Student: The target is an acyl dehydratase from Actinomycetes, possibly a single domain of it: MTLDTQTYAVTRADLVAYAEASGDHNPIHQDEDVARSVGLPGVIAHGMYTMALAARAVATWFPGAEVVSLGCKFTSPVVVPAEGAVDVVVAGEVKSSEDGLTTVALTVTSAGQKVLGMPKAVVRADG

The starting binder is a nanobody: QVQLQESGGGLVQAGGSLRLSCAASGSISFIDVLTWYRQAPGKQREWVATMFDDEGDLYASSVEGRFTLSRDNAKNTVYLQMNSLKPEDTAVYYCNLLQGKDHYWGQGTQVTVSS

Predicted complex (target, then binder):
């Protein structure tokens, strides 16, 4: 079962706010010169911010359900432009529903590239 | 004061493997961003790979699939496993540690791949 695709706009201001909230002030998320110096094409979103967007999508699809697990690896960065936004697109497919647990295979992309490696969520569905 | 020491370079035949080490010492709390560069004679320094603490590792397209980063936090050491080596991989390999906006460089280790 294919779930409704969720699209989230991400700006440099979002990253500043996330840095303040999370305490992750690594300059690759705010300083373009530093980011480029380590091989990145520009400022990137925190990997955990991208995972939080995936978790938000799961909560949207399964309101009231408990997220039992959400796992992935970080693969390609989400590059955030100096002005405007970049989209993070979260797609989902229900793979199984057994013993009150629903397994969702996720696809998380930005600028046409997968940014999380084989992301998967398991939720405890209502009744 | 942070000090970096590369090791593990040497002479290897094409198709072979080497594992480089970058050991960090001194006033270091953790390895946040560690980058490998290489420089062949007469060429500009080239970015090879970057290890992050909490992001996915990055590789230059010329080495992706052949080189792999790993770390041993107990030793403050990052490794570059280099497989399927080619003569064009011949260079001095340097590690760089970024802490804040400060870069720290090692002295380099020579890798020579014979055809």
């Amino acid at each position: 079962m294919t779930l409704d695709t969720q699209t989230y706009a991400v700006t440099r201001a979002d990253l500043v706010a996330y840095a303040e909230a999370s305490g992750d002030h690594n300059p690759i998320h705010q300083d373009e010169d530093v980011a480029r110096s380590v091989g990145l094409p520009g400022v990137i979103a925190h990997g955990m911010y991208t995972m939080a967007l995936a978790a938000r999508a799961v909560a949207t699809w399964f309101p009231g359900a408990e997220v039992v697990s959400l796992g992935c690896k970080f693969t390609s960065p989400v590059v955030v432009p100096a002005e405007g936004a970049v989209d993070v697109v979260v797609a989902g497919e229900v793979k199984s529903s057994e013993d009150g647990l629903t397994t969702v295979a996720l696809t998380v992309t930005s600028a046409g590239q997968k940014v999380l490696g084989m992301p998967k969520a398991v939720v405890r569905a209502d009744g | 004061q942070v000090q970096l020491q590369e090791s593990g370079g040497g002479l290897v035949q094409a198709g072979g493997s080497l594992r480089l080490s970058c050991a960090a010492s001194g006033s270091i709390s953790f390895i946040d961003v560690l980058t490998w560069y290489r420089q062949a004679p007469g060429k500009q320094r080239e970015w090879v790979a970057t290890m992050f603490d909490d992001e996915g590792d990055l590789y230059a397209s010329s080495v992706e699939g052949r080189f792999t980063l790993s770390r041993d936090n107990a030793k403050n050491t990052v490794y570059l496993q280099m497989n399927s080596l080619k003569p064009e991989d011949t260079a001095v390999y340097y590690c760089n540690l970024l802490q804040g906006k400060d870069h720290y460089w090692g002295q380099g280790t020579q890798v020579t791949v014979s055809s």

Where do they meet?

Tutor: All the structures and binding effects we discuss are computed predictions, not measurements. Numbering runs sequentially along each chain, with no antibody scheme. The target offers a hydrophobic patch of Pro27, Ile28, Val34, Val38 and Leu40, bordered by polar Asn26, Asp31 and Ser37. The site also includes His29, Ile44 to Met48, and Phe74 to Pro77. The nanobody uses all three CDR loops, plus framework residues Tyr37 and Trp47.

Student: What does the binder change Asp57Gln do?

Tutor: Asp57, in CDR2, only grazes target Thr75. Predicted binding is weaker with glutamine. The variant has no reliable pose, so the contacts cannot say whether the lost charge or the added length matters.

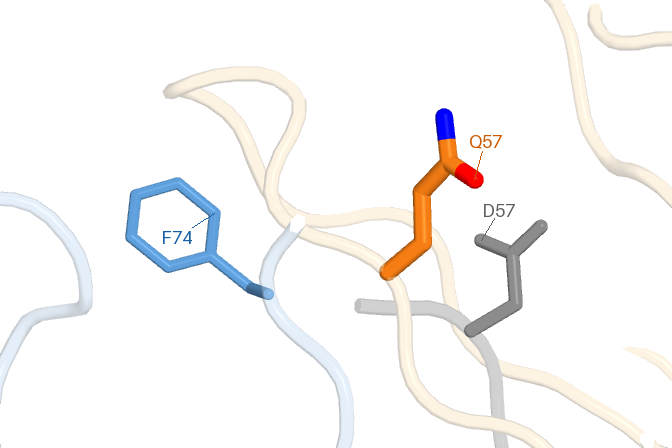
Asp57Gln near target Phe74, with the old side chain gray, the new one orange and target residues blue. Throughout, dashed lines are the polar contacts of just the one model drawn; the description keeps to bonds found in a majority of the models.

Student: And Leu58Gly, next door?

Tutor: Leu58 rests against target Leu40. The change is predicted to be deleterious, and no convincing pose emerges. Glycine has no side chain, so it probably gives up useful hydrophobic packing.

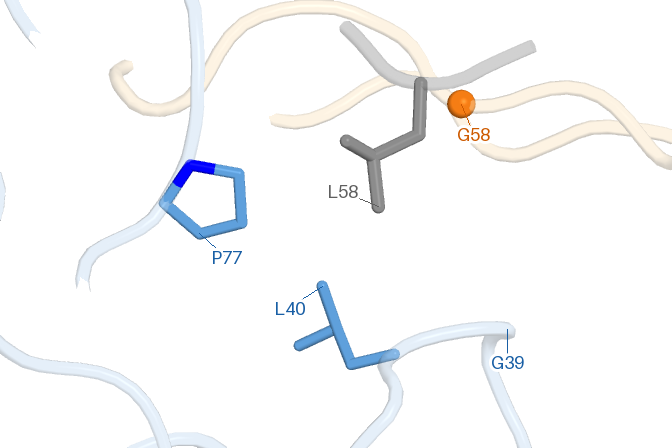
Leu58Gly with target Gly39, Leu40 and Pro77.

Student: What about Lys101Tyr in CDR3?

Tutor: Lys101 forms a salt bridge with target Asp31 and touches Val34. This variant is predicted to bind more tightly and becomes the baseline. Tyrosine hydrogen-bonds to target Asp31 and lies against Pro27, Asp31 and Val34. The broad ring may be worth more here than a salt bridge, which has to compete with water.

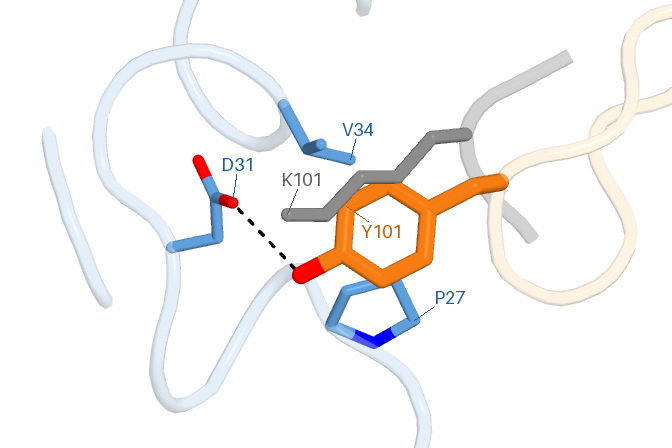
Lys101Tyr with target Pro27, Asp31 and Val34.

Student: How does Glu55Asp in CDR2 fare?

Tutor: Glu55 lies against target Ile44 and His46 and hydrogen-bonds to the backbone of Gly47. The modelled interaction gets much weaker, and the binder cannot be placed with confidence. Aspartate keeps the charge but is a carbon shorter, which suggests that reach matters.

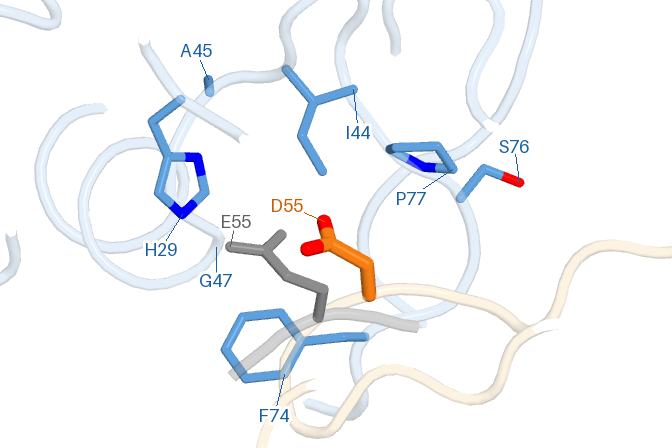
Glu55Asp with target residues including His29, Ile44 and Gly47.

Student: And Glu55Gly?

Tutor: This removes the same side chain from its place by target Ile44, His46 and Gly47. Predicted binding is far weaker, again without a trustworthy pose. Glycine presumably loses both the packing and the hydrogen bond.

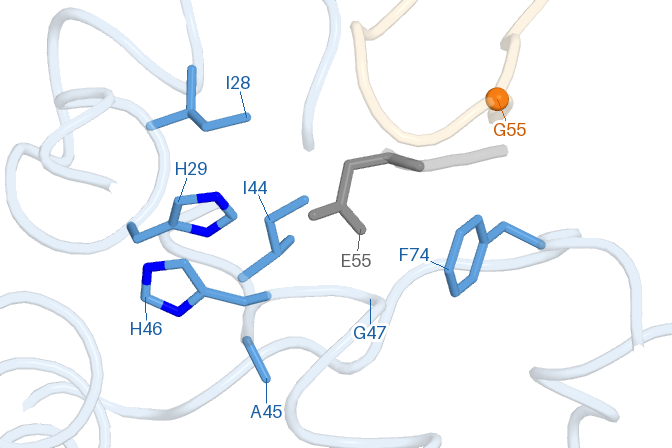
Glu55Gly laid onto the earlier design's pose, near target Ile44, His46 and Gly47.

Student: What happens with Phe52Leu, also in CDR2?

Tutor: Phe52 contacts target Ile28, Val38 and Leu40. Leucine is predicted to be beneficial and joins Tyr101 in the baseline. It keeps only the Leu40 contact, but binder Val33 now meets target Ile28, binder Glu55 meets His29, and binder Leu58 meets Pro77. Binder Asp54 also no longer sits near the like charge of target Asp24. Against that, binder Thr50 loses its packing with target Val38, and Tyr101 its hydrogen bond to Asp31. The smaller side chain may let its neighbours settle better overall.

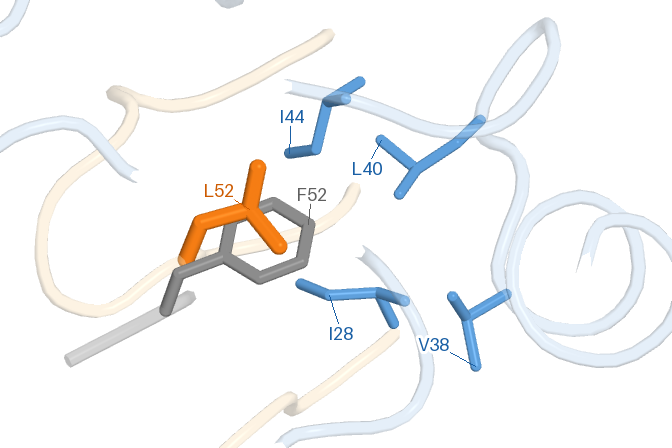
Phe52Leu with target Ile28, Val38, Leu40 and Ile44.

Student: What does Asp57Phe do?

Tutor: Asp57 still just brushes target Thr75. The variant is predicted to bind much more weakly. The ring does no more than brush Thr75 either, while binder Glu55 loses target His29 and Ile44, and binder Asp53 approaches the like-charged target Asp24. A rearranged CDR2 may be the cost, despite a new contact between binder Leu52 and target Ile44.

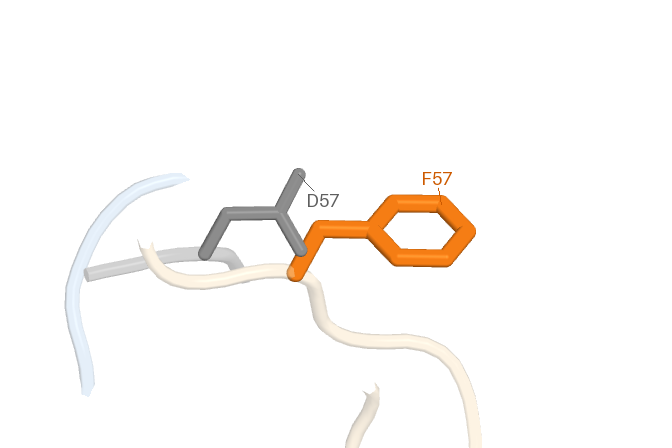
Asp57Phe, with no target residue close enough to be drawn.

Student: And Asp32Ala in CDR1?

Tutor: Asp32 hydrogen-bonds to target Asn26. Predicted binding is stronger with alanine, so the baseline now carries Ala32, Leu52 and Tyr101. Alanine hardly reaches Asn26, and the contacts do not explain the gain. Perhaps the hydrogen bond does not repay the cost of partly removing a charge from water.

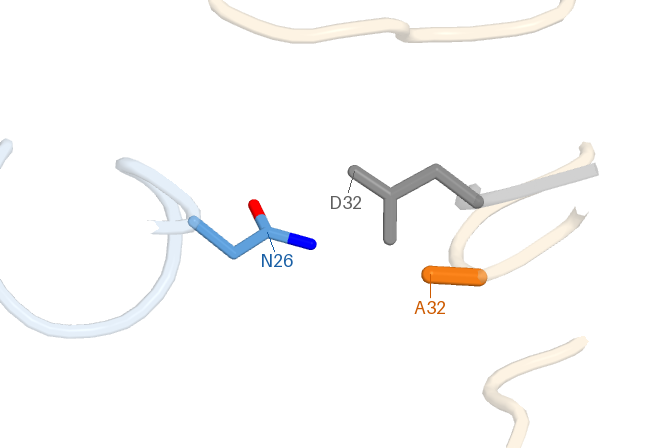
Asp32Ala beside target Asn26.

Student: What about Asp57Leu?

Tutor: The starting point is again that marginal contact with target Thr75. The change is predicted to be strongly deleterious. Leucine finds no lasting target contact, and binder Glu55 loses target Ile44 and Pro77, although the backbone of binder Ile31 gains a hydrogen bond to target Asn26. Taken with glutamine and phenylalanine, this suggests that Asp57 acts indirectly, perhaps by supporting the loop's shape.

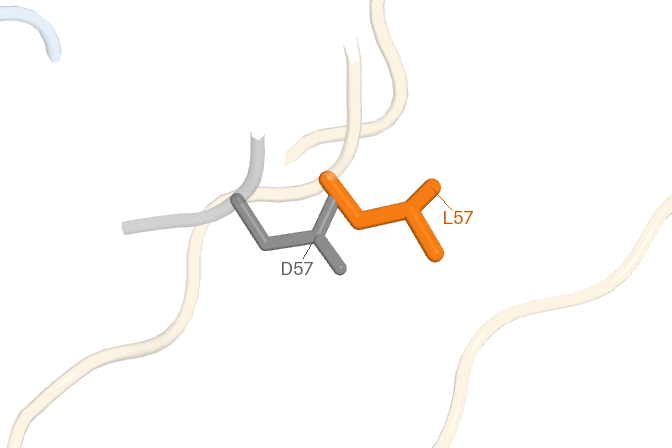
Asp57Leu, with no target residue near enough to show.

Student: How does Gly56Met in CDR2 fare?

Tutor: Gly56 lightly touches target Phe74, Thr75 and Ser76. With methionine, the modelled interaction gets weaker. The new side chain presses against target Phe74, Ser76 and Pro77, but binder Asp54 loses Phe74, and Glu55 trades target Ile44 and Pro77 for Phe74. The added packing seems to come at the neighbours' expense.

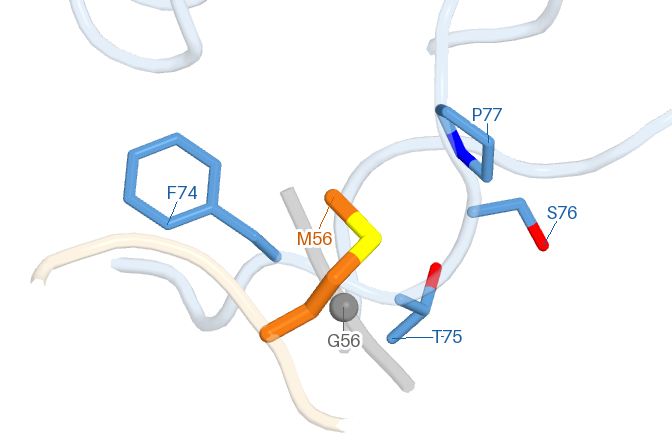
Gly56Met with target Phe74, Thr75, Ser76 and Pro77.

Student: What does Glu55Gly do on the present baseline?

Tutor: Here Glu55 contacts target His29, Ile44, Gly47 and Pro77, and still hydrogen-bonds to the Gly47 backbone. Predicted binding is weaker. Glycine makes no persistent contact with the target, which supports the idea that the glutamate anchors this loop.

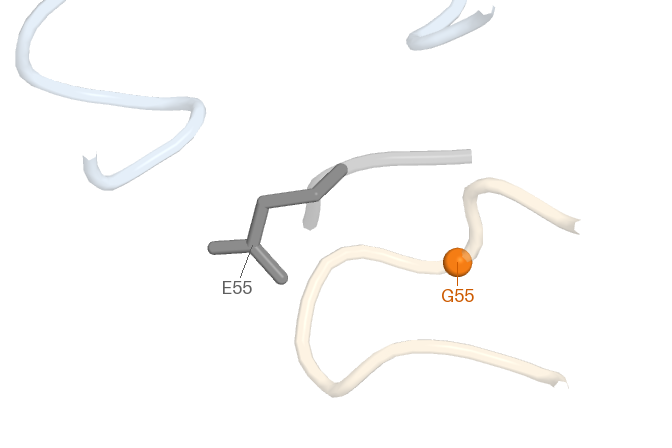
Glu55Gly with the old binder laid onto the new pose and no target residue close enough to be drawn.

Student: And Leu98Ile in CDR3?

Tutor: Leu98 sits against Val34 and Val38 on a target helix. The isomer is predicted to bind far more weakly. Isoleucine only skims target Pro27, Val34 and Val38. Binder Tyr101 loses Val34, and binder Glu55 and Leu58 lose Pro77, though binder Trp47 and Thr50 gain contact with Val38. Branching nearer the backbone probably spoils the fit and shifts the binder.

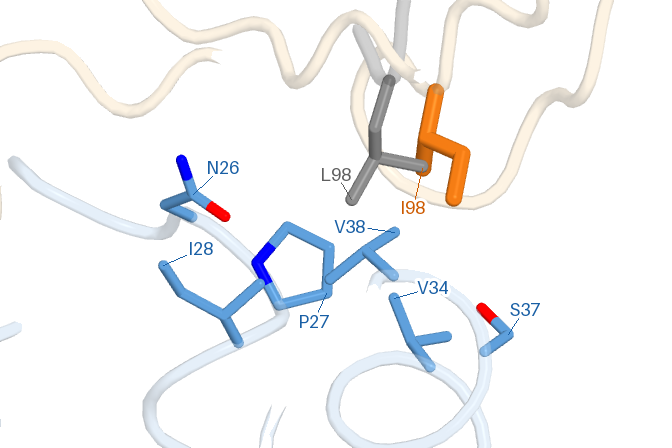
Leu98Ile with target residues including Pro27, Val34 and Val38.

Student: What about Ala32Thr?

Tutor: Ala32 makes only glancing contact with target Asn26. The change is predicted to be neutral, so alanine stays. Threonine is just as loosely engaged with Asn26, suggesting that either small, uncharged residue can serve here.

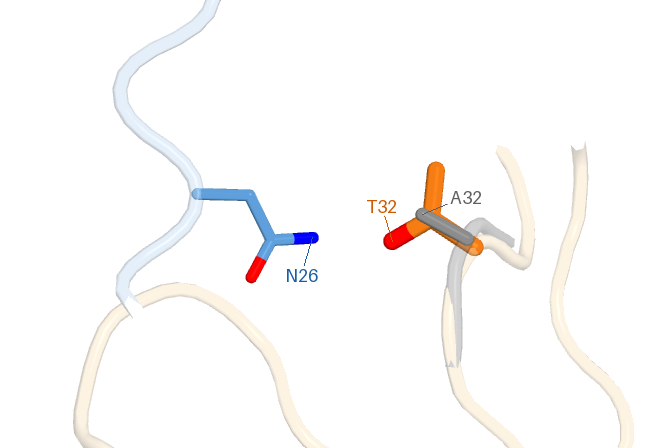
Ala32Thr beside target Asn26.

Student: And Leu52Ile?

Tutor: Leu52 leans on target Leu40. Predicted binding is much weaker with isoleucine. It keeps Leu40 and adds target Ile28, while binder Glu55 loses target Pro77. Those contacts hardly explain so large an effect, but the different branching may sit poorly in CDR2.

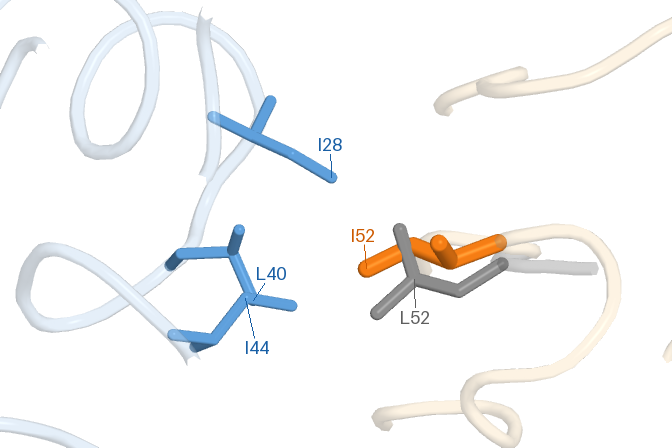
Leu52Ile with target Ile28, Leu40 and Ile44.

Student: What happens with Gly56Tyr?

Tutor: A ring goes where glycine skims target Phe74, Thr75 and Ser76. This variant is predicted to bind more weakly. Tyrosine packs against those residues as well as target Gly47 and Pro77. As with methionine, however, binder Asp54 loses Phe74 and Glu55 loses Ile44 and Pro77, so bulk here probably displaces more useful contacts.

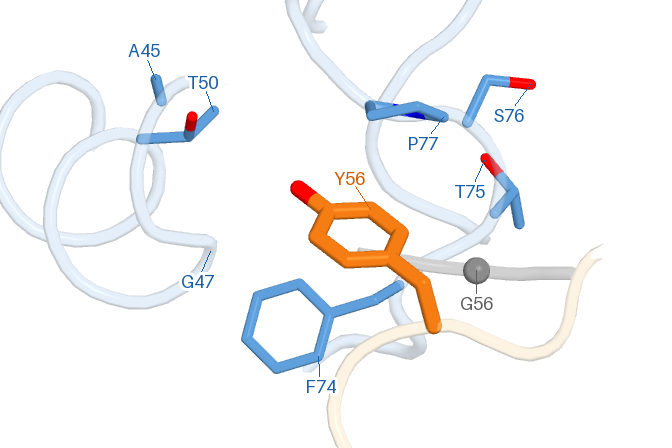
Gly56Tyr with target residues including Gly47 and Phe74 to Pro77.

Student: How does Leu52Gln fare?

Tutor: It puts an amide where leucine meets target Leu40. The modelled interaction gets far weaker, with no dependable pose to inspect. A polar group is likely a poor match for this hydrophobic patch.

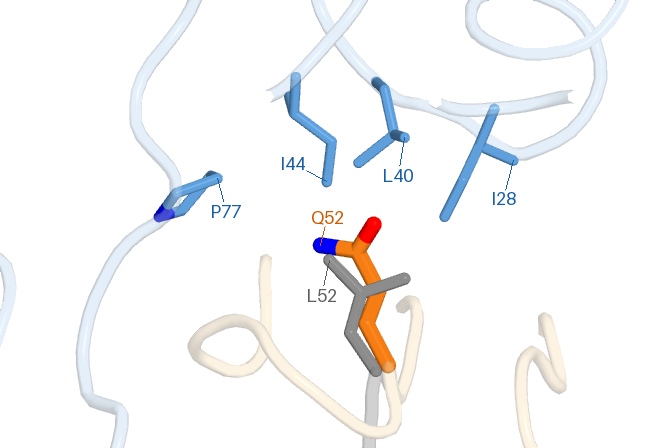
Leu52Gln laid onto the earlier design's pose, with target Ile28, Leu40, Ile44 and Pro77.

Student: What about Leu98Arg?

Tutor: Leu98 covers target Val34 and Val38 in the baseline. Arginine is predicted to be strongly deleterious. It keeps Val34 and hydrogen-bonds to target Ser37, but loses Val38, and binder His103 loses its own bond to Ser37. As with isoleucine, the likely cost is leucine's close fit against both valines.

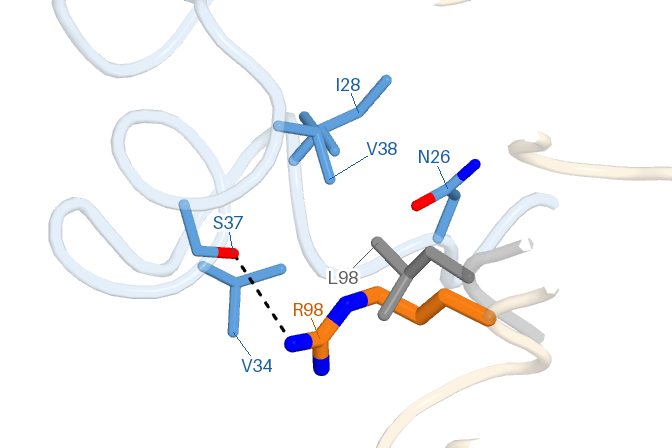
Leu98Arg with target residues including Val34, Ser37 and Val38.

Student: And Gly56Asp?

Tutor: Gly56 has only its light contact with target Phe74, Thr75 and Ser76. Predicted binding is far weaker. Aspartate rests on Thr75, and binder Tyr101 regains its hydrogen bond to target Asp31, so the contacts do not account for the drop. Since methionine and tyrosine also fall short, the loop may need glycine's small size or backbone freedom. Another negative charge in this acidic loop could add to the cost.

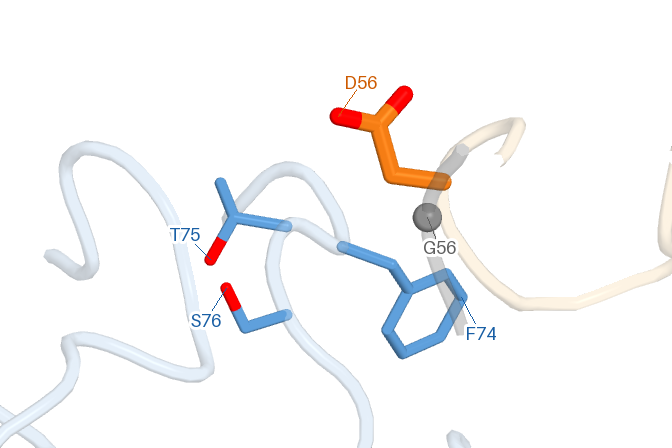
Gly56Asp with target Phe74, Thr75 and Ser76.

Student: Which design comes out best overall?

Tutor: The one carrying Asp32Ala, Phe52Leu and Lys101Tyr: QVQLQESGGGLVQAGGSLRLSCAASGSISFIAVLTWYRQAPGKQREWVATMLDDEGDLYASSVEGRFTLSRDNAKNTVYLQMNSLKPEDTAVYYCNLLQGYDHYWGQGTQVTVSS

It is predicted to bind much more tightly than the starting nanobody, and its interface is modelled with moderate confidence.

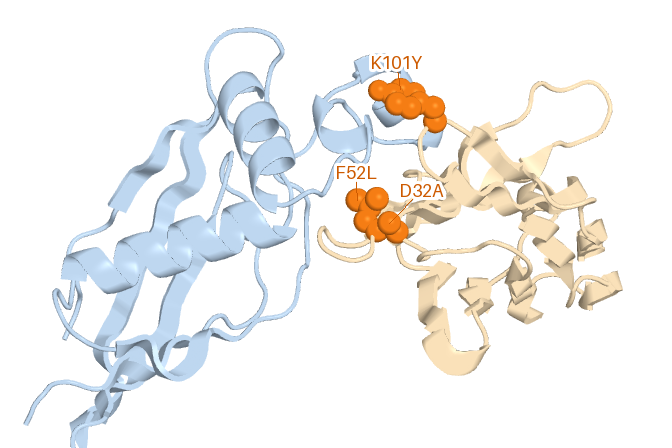
The final complex, with the target pale blue, the binder pale orange and the side chains changed by Asp32Ala, Phe52Leu and Lys101Tyr as orange spheres.

Student: So what does this target want from a binder?

Tutor: The predictions favor hydrophobic side chains of the proper shape on its nonpolar patch: binder Leu98 against target Val34 and Val38, Leu52 against Leu40, and Leu58 against Leu40 and Pro77. They favor tyrosine at binder position 101, covering target Pro27, Asp31 and Val34, and glutamate at 55, long enough to reach the target's Gly47 backbone. Binder position 32 does better small and uncharged, and Gly56 and Asp57 are best kept despite their slight contact. Binder Val33, Thr35, Tyr37, Trp47, Thr50, Asp54 and His103 also line the interface, but no variant tests them.

The predictions argue against shortening Glu55, stripping the side chain from Leu58, adding one at 56, or putting isoleucine or a polar residue at 52 or 98. Extra contacts at one position can accompany weaker predicted binding, so judge each change by what happens to its neighbours too.